Substitutions in a nanobody against a bacterial DUF3842 family protein

The target was a bacterial DUF3842 family protein: MNSKRIVLVLDGQGGGMGTQLIKMLAPVLPADCDLLAVGTNVLATNAMLKAGARRGATGENAVVYNASRADLILGPIGMILANGIMGEVSPRMASAVSGSEAEKILVPSSHCGVQIAGTQDCRLEEYLQSAVTLALRALES

The starting nanobody, numbered sequentially rather than by an antibody scheme, was: QVQLQESGGGLVQAGGSLRLSCAVSGIAVDSLDFYWYRQAPGKQRELVAIILDKSRAFYADSAKGRFTISRDNTKNTVYLQMDNLKPEDTAVYYCNANDERGFYWGQGTQVTVSS

Backbone model:
Amino acid sequence: MNSKRIVLVLDGQGGGMGTQLIKMLAPVLPADCDLLAVGTNVLATNAMLKAGARRGATGENAVVYNASRADLILGPIGMILANGIMGEVSPRMASAVSGSEAEKILVPSSHCGVQIAGTQDCRLEEYLQSAVTLALRALES
Amino acid sequence: QVQLQESGGGLVQAGGSLRLSCAVSGIAVDSLDFYWYRQAPGKQRELVAIILDKSRAFYADSAKGRFTISRDNTKNTVYLQMDNLKPEDTAVYYCNANDERGFYWGQGTQVTVSS
Repeated sequence: MNSKRIVLVLDGQGGGMGTQLIKMLAPVLPADCDLLAVGTNVLATNAMLKAGARRGATGENAVVYNASRADLILGPIGMILANGIMGEVSPRMASAVSGSEAEKILVPSSHCGVQIAGTQDCRLEEYLQSAVTLALRALES
Repeated sequence: QVQLQESGGGLVQAGGSLRLSCAVSGIAVDSLDFYWYRQAPGKQRELVAIILDKSRAFYADSAKGRFTISRDNTKNTVYLQMDNLKPEDTAVYYCNANDERGFYWGQGTQVTVSS
């Protein structure tokens, strides 16, 4: 019996990026995938659930627990930055996400004080489209 | 110089079929990932189908079983075959592509499905 692969979407603040990721990903995700949403706060979690995530949870321990169990993690790059997302990402959260064995597909943002060499500024929709493509490729067996 | 141009839209009765084309210039179609989106009046643009560079296709739930995305490398064109059309499929359909260097959008083609 194969368990479902776990696709985890993380977000903070109002869940805007996570919501859009889920809206694009949920309709096209393979049936053997479980789409989980974890917010740093309840507003982000609820937004992502309304967008189509199958299940959700909130808070530091939820991030730590689900990051260790995921096969694939998507979200803003701030999720791997200590004190990222205006302080909503604790050092414990960032360590758990970055240290996870899951493949990480992270959307860059100038808000985090991080620039990634070799990338170019894109519209948010284009970053999200790229993240969905990378996710689908990662899930191909 | 990469350009995408959609065609093949129009008016069709419910239950009918249309094939949309996305003609590509400036790059070979087999080096890109392609997407079909649609946007109905007053609604957000939504993903319909994806074809990756290895020809594996993915479909939104609303399109599964009715729509087929494909590419023809000799004509440098991507297609969306739409069968068993419903009034809910009425929208402007856009093709979109991306590679490592950028994102490319067509101008859209109108599909209208009458009941």

All structures here were computed, so read every effect on binding as a prediction, not a measurement.

The first mutant was E100N in CDR3, where the binder's Glu100 only grazed target Gln120. The predicted effect on binding was about neutral. Asn100 made no lasting contact, so there was probably little to lose, and the starting sequence remained the working design.

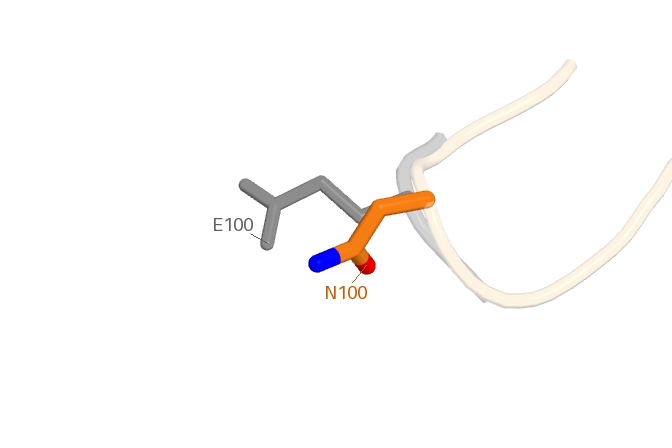
E100N, with the old side chain gray and the new one orange; target residues, blue in close-ups, are too distant to appear here. Each close-up shows one of several predicted models, with close polar atoms joined by dashes; the discussion ignores those that don't recur across predictions.

Y35L changed a CDR1 tyrosine that lay against target Gln129 and hydrogen-bonded to target Thr133. With it, the binder was predicted to bind about equally well. Leu35 still touched Gln129, although binder Asn98 and Trp105 lost contacts. Hydrophobic bulk may have been enough here, but the substitution was not kept.

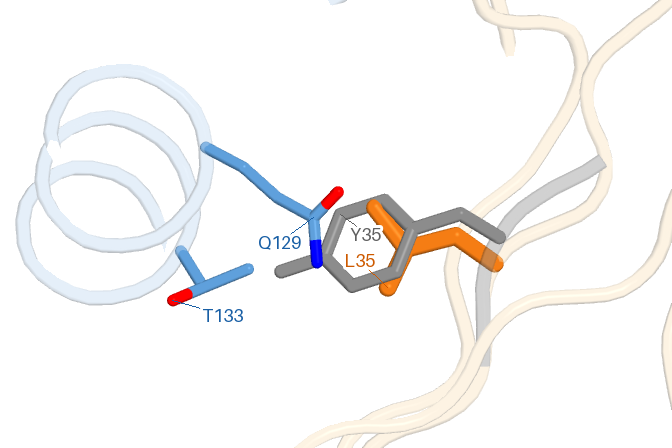
Y35L beside target Gln129 and Thr133.

F103N replaced a CDR3 ring that rested on target Cys122, Glu126 and Gln129. This left the binder with far weaker predicted binding. The mutant could not be placed reliably on the target, so I can only infer that losing the ring's packing, with nothing to compensate, was costly.

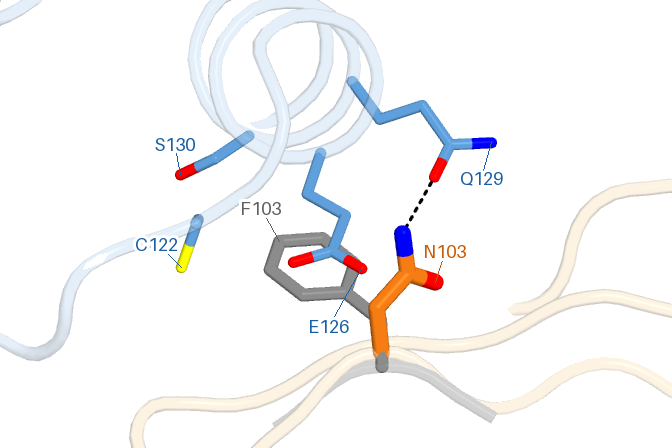
F103N with target Cys122, Glu126, Gln129 and Ser130.

D33A removed a CDR1 aspartate that formed a salt bridge with target Arg137. Binding was expected to be far stronger, and this became the working design. Ala33 sat against target Thr133, while in CDR2 Ile50 and Leu52 gained contact with target Leu136, and Phe58 with target Pro30. Binder Arg101, Phe103 and Trp105 each lost a contact. A carboxylate is costly to bury, and a small neutral residue plausibly let CDR2 settle onto the hydrophobic surface.

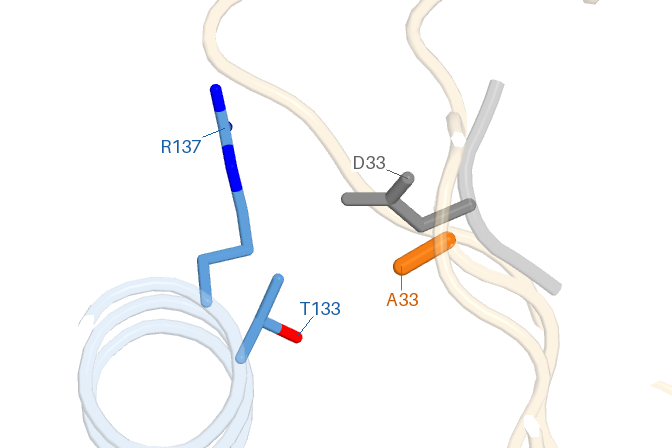
D33A near target Thr133 and Arg137.

Next came N98F, at a CDR3 asparagine hydrogen-bonded to target Gln129 and Thr133. Introducing it gave looser predicted binding. Phe98 lay against target Ser130 and Thr133, and binder Ala33 lost its contact with the latter. With the rest of CDR3 as it stood, the new packing apparently did not repay the lost hydrogen bonds.

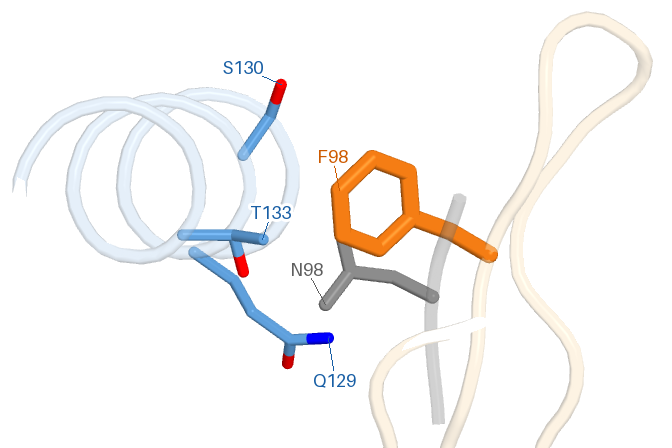
N98F with target Gln129, Ser130 and Thr133.

N96W replaced another CDR3 asparagine that hydrogen-bonded to target Gln129. The computed effect on binding was a large reduction. Trp96 pressed against target Glu125 and Gln129, but its neighbour in the binder, Asn98, also lost its bond to Gln129. The bulky indole probably disrupted the polar contacts around that glutamine.

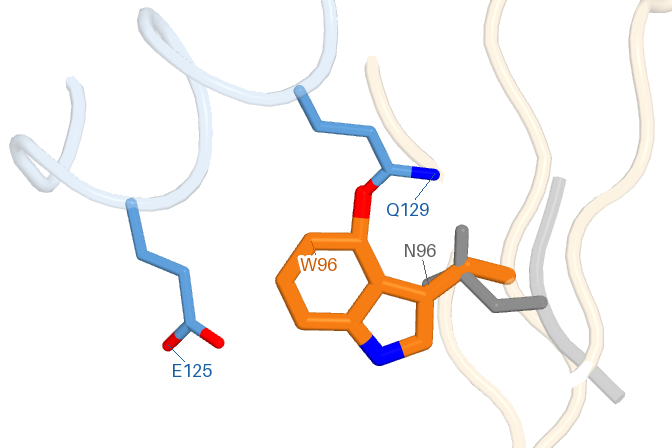
N96W beside target Glu125 and Gln129.

I50Y changed a CDR2 isoleucine that touched target Val28 and Leu136. The binder was predicted to bind far worse, and no dependable bound arrangement emerged. A long ring with a polar tip may not fit a hydrophobic spot that suited a compact aliphatic side chain.

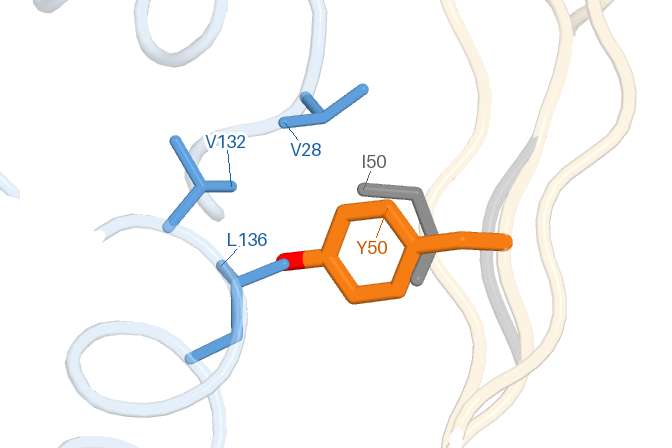
I50Y laid onto the earlier design's pose, with target Val28, Val132 and Leu136.

Y35S returned to binder Tyr35, which now leaned on target Gln129 and Val132 and hydrogen-bonded to target Thr133 and the helix backbone. The substitution left the modelled binder holding less tightly. Ser35 hydrogen-bonded to Gln129, but binder Ala33 came away from Thr133 and Ile50 from target Val28. Since leucine had been tolerated earlier, the missing bulk was the likelier problem.

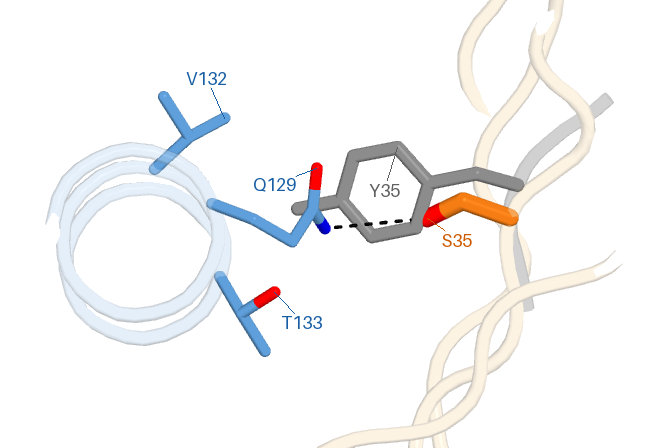
Y35S with target Gln129, Val132 and Thr133.

One mutant combined Y35F, L52V and F103L. Tyr35 had the contacts just described, Leu52 in CDR2 touched target Leu136, Arg137 and Glu140, and Phe103 touched target Glu126 and Gln129. Expected binding was weaker than the working design's. Phe35 kept only Gln129 and Val52 only Arg137, while Leu103 met target Glu125 and Glu126, with a backbone hydrogen bond to the latter. Losing the tyrosine hydroxyl or the leucine's reach could have contributed, but no substitution was isolated.

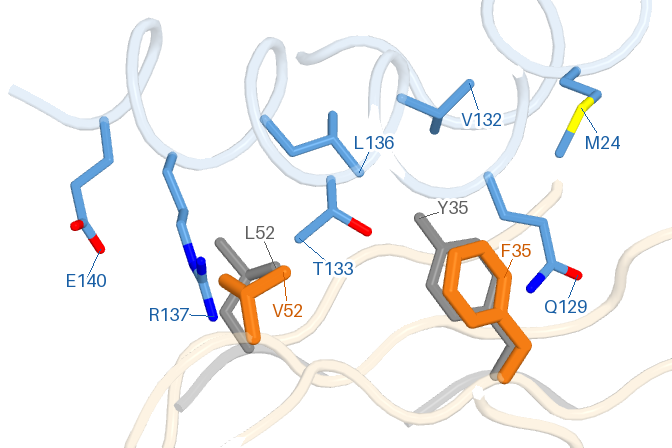
Y35F and L52V among target residues including Gln129, Thr133, Leu136, Arg137 and Glu140.

K54S changed a CDR2 lysine that only brushed target Glu140. Introducing it gave tighter predicted binding, and it joined D33A in the working design. Ser54 hydrogen-bonded to Glu140. A short, well-placed hydroxyl was probably worth more than a flexible lysine that had formed no salt bridge despite its complementary charge.

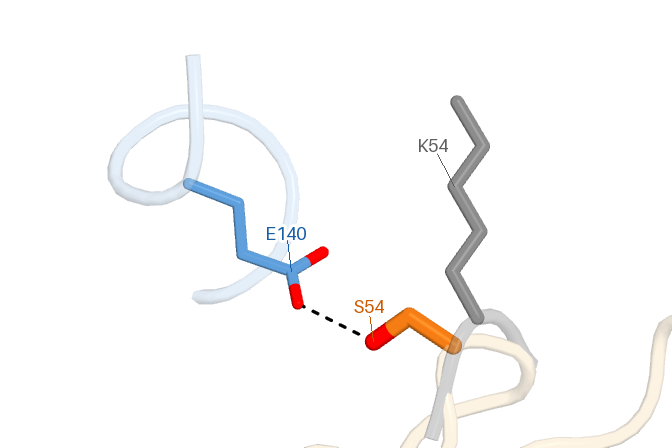
K54S beside target Glu140.

N98F, G102R and F103S were then made together in CDR3. Asn98 had hydrogen-bonded to target Gln129 and Thr133, Gly102 had no regular partner, and Phe103 lay on target Cys122, Glu126 and Ser130. The predicted effect was an improvement, and all three were carried forward. Phe98 covered Glu126, Gln129 and Ser130, Arg102 formed a salt bridge with Glu126, and Ser103 made a hydrogen bond to Gln129 and a backbone one to Glu126. Binder Glu100 also paired with target Arg137, though Ser31 and Tyr35 in CDR1 lost backbone hydrogen bonds. N98F alone had scored as a loss, so perhaps the smaller residue at 103 freed the surface that the new ring needed.

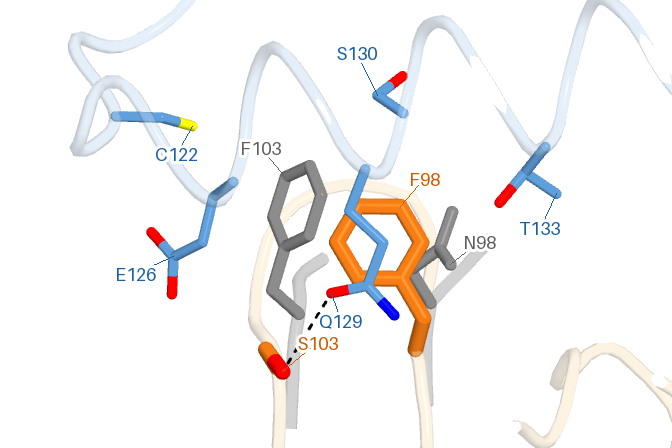
N98F and F103S with target Cys122, Glu126, Gln129, Ser130 and Thr133.

F98N put asparagine back in place of the ring lying on target Glu126, Gln129 and Ser130, keeping binder Arg102 and Ser103. This mutant was predicted to bind far worse. Asn98 touched Gln129 and hydrogen-bonded to target Thr133, and binder Ser31 and Tyr35 regained contacts, evidently without making up the difference. This isolated Phe98 as important in the new loop, and suggested that its value depended on its neighbours.

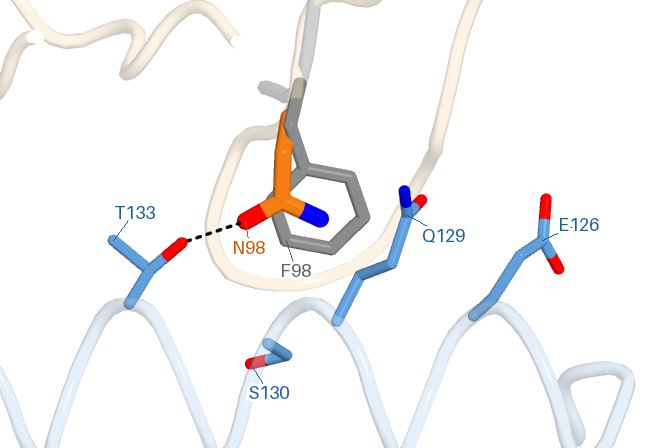
F98N with target Glu126, Gln129, Ser130 and Thr133.

F98L exchanged the same ring, with the same contacts, for an aliphatic side chain. In the prediction, it left the binder bound less tightly. Leu98 reached target Gln129 and Ser130 but not Glu126, and binder Glu100 lost its salt bridge. The drop was smaller than with asparagine, as if leucine supplied part of the ring's packing.

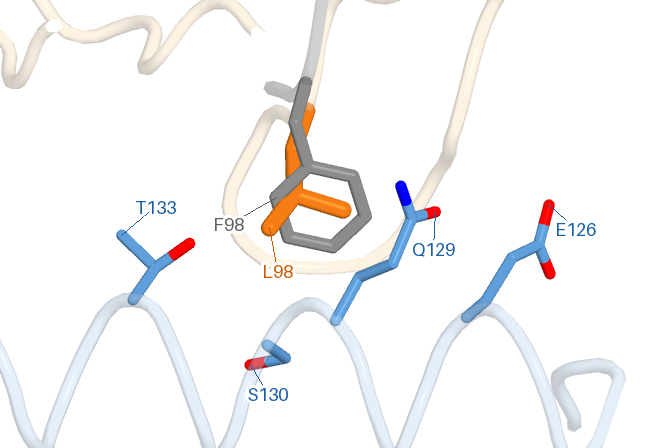
F98L against target Glu126, Gln129, Ser130 and Thr133.

Another mutant carried F58V in CDR2 with E100D and R102L in CDR3. Phe58 had rested on target Pro30 and Leu136, while Glu100 and Arg102 formed salt bridges with target Arg137 and Glu126, respectively. Binding was expected to be far weaker than the working design's. Asp100 kept its bridge, but Val58 touched only target Val28, and Leu102 scarcely reached Glu126. The lost aromatic packing and the lost charge pair were both plausible causes and could not be separated.

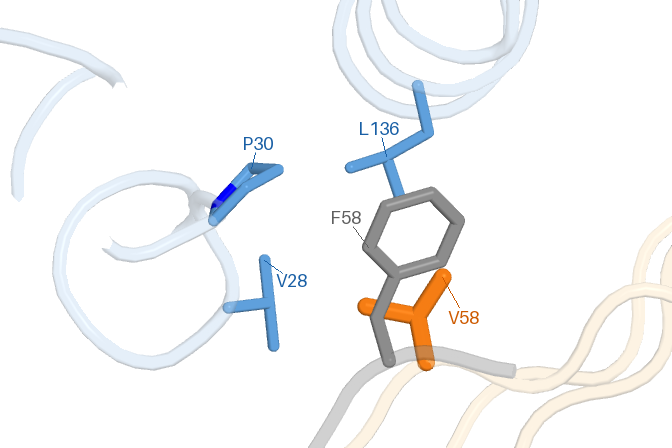
F58V near target Val28, Pro30 and Leu136.

L52K, S54Y and R101K came together next. In CDR2, Leu52 lay along target Leu136, Arg137 and Glu140, and Ser54 hydrogen-bonded to that glutamate; in CDR3, Arg101 touched target Gln120. Introducing them gave much looser predicted binding. The complex was too uncertain to read new contacts from. A charge beside Leu136 or crowding near Glu140 might have been responsible, but both are guesses.

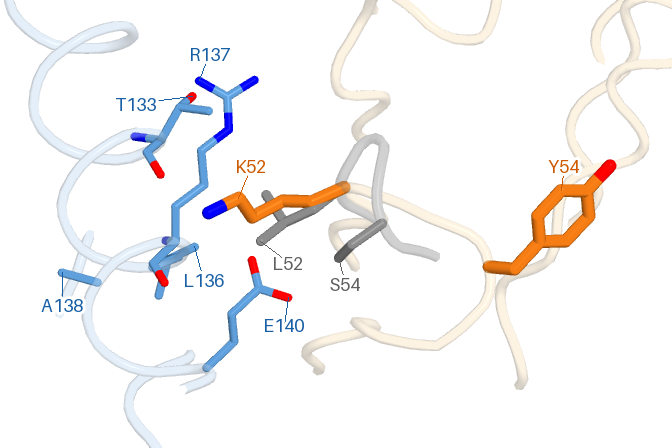
L52K and S54Y laid onto the earlier design's pose, with target residues including Leu136, Arg137 and Glu140.

A33D restored the original CDR1 aspartate where alanine now only skimmed target Thr133. The computed effect on binding was a reduction. Asp33 regained its salt bridge with target Arg137, so the contacts alone did not explain the result. Binder Asp53 and Glu100 already paired with that arginine, and another carboxylate may have cost more in lost hydration than it returned.

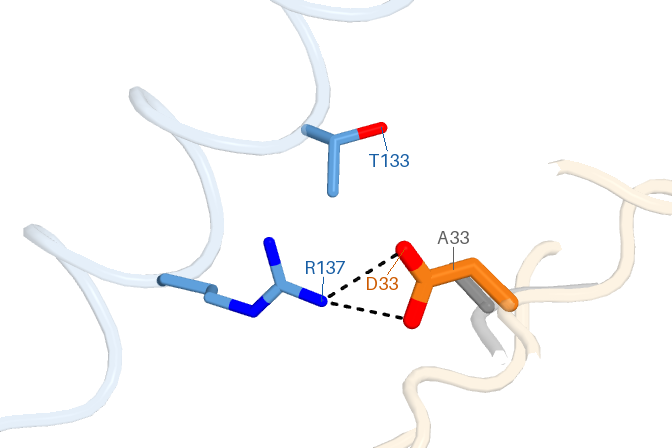
A33D near target Thr133 and Arg137.

D53N and R56K in CDR2 were combined with N96Y in CDR3. Asp53 had formed a salt bridge with target Arg137, Arg56 lay against target Glu140, and Asn96 hydrogen-bonded to target Gln129. The binder was predicted to bind far worse. Lys56 still touched Glu140, but Asn53 offered Arg137 only a hydrogen bond, and Tyr96 merely leaned on Gln129. Binder Ile50, Phe98 and Glu100 each lost a contact. A ring at 96 was a suspect given N96W, although the lost salt bridges could have mattered too.

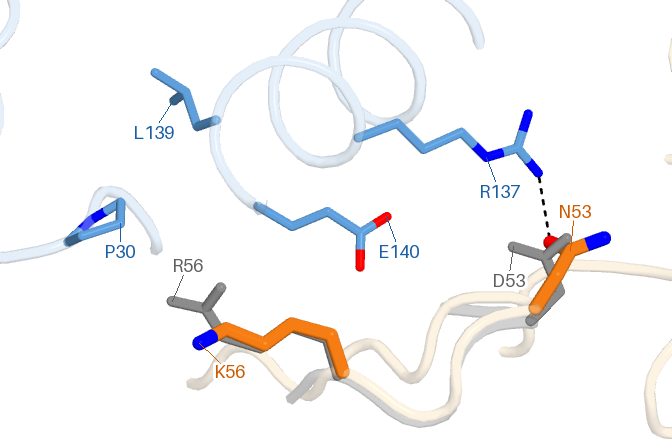
R56K and D53N with target Pro30, Arg137, Leu139 and Glu140.

The best design overall carried D33A, K54S, N98F, G102R and F103S. It had a confidently modelled interface and was predicted to bind far better than the starting nanobody.

Its sequence was: QVQLQESGGGLVQAGGSLRLSCAVSGIAVDSLAFYWYRQAPGKQRELVAIILDSSRAFYADSAKGRFTISRDNTKNTVYLQMDNLKPEDTAVYYCNAFDERRSYWGQGTQVTVSS

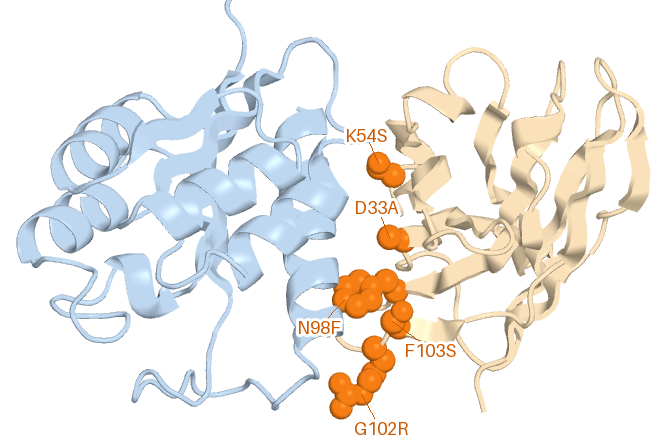
The whole final complex, with the target pale blue, the binder pale orange and side chains that differ from the start as orange spheres.

For this target, the predictions favored a binder that covered the hydrophobic patch of Val28, Pro30 and Leu136 with nonpolar side chains, here Leu47, Ile50, Leu52 and Phe58. Along the target helix, they favored a bulky residue such as tyrosine at binder position 35, a small hydrogen-bonding Asn96 facing target Gln129, and an aromatic Phe98, provided Arg102 and Ser103 came with it. Matching charges completed the interface, with binder Arg45 and Arg102 facing target Glu125 and Glu126, and binder Asp53 and Glu100 facing target Arg137. Small side chains were preferred at binder positions 33 and 54, with alanine near target Thr133 and serine bonding to target Glu140.

The predictions argued against aspartate at binder position 33 despite its salt bridge, large rings at 50 or 96, serine at 35, and leaving both 98 and 103 without an aromatic residue. They favored treating that stretch of CDR3 as a unit, since the same substitution at 98 had opposite effects with different neighbours.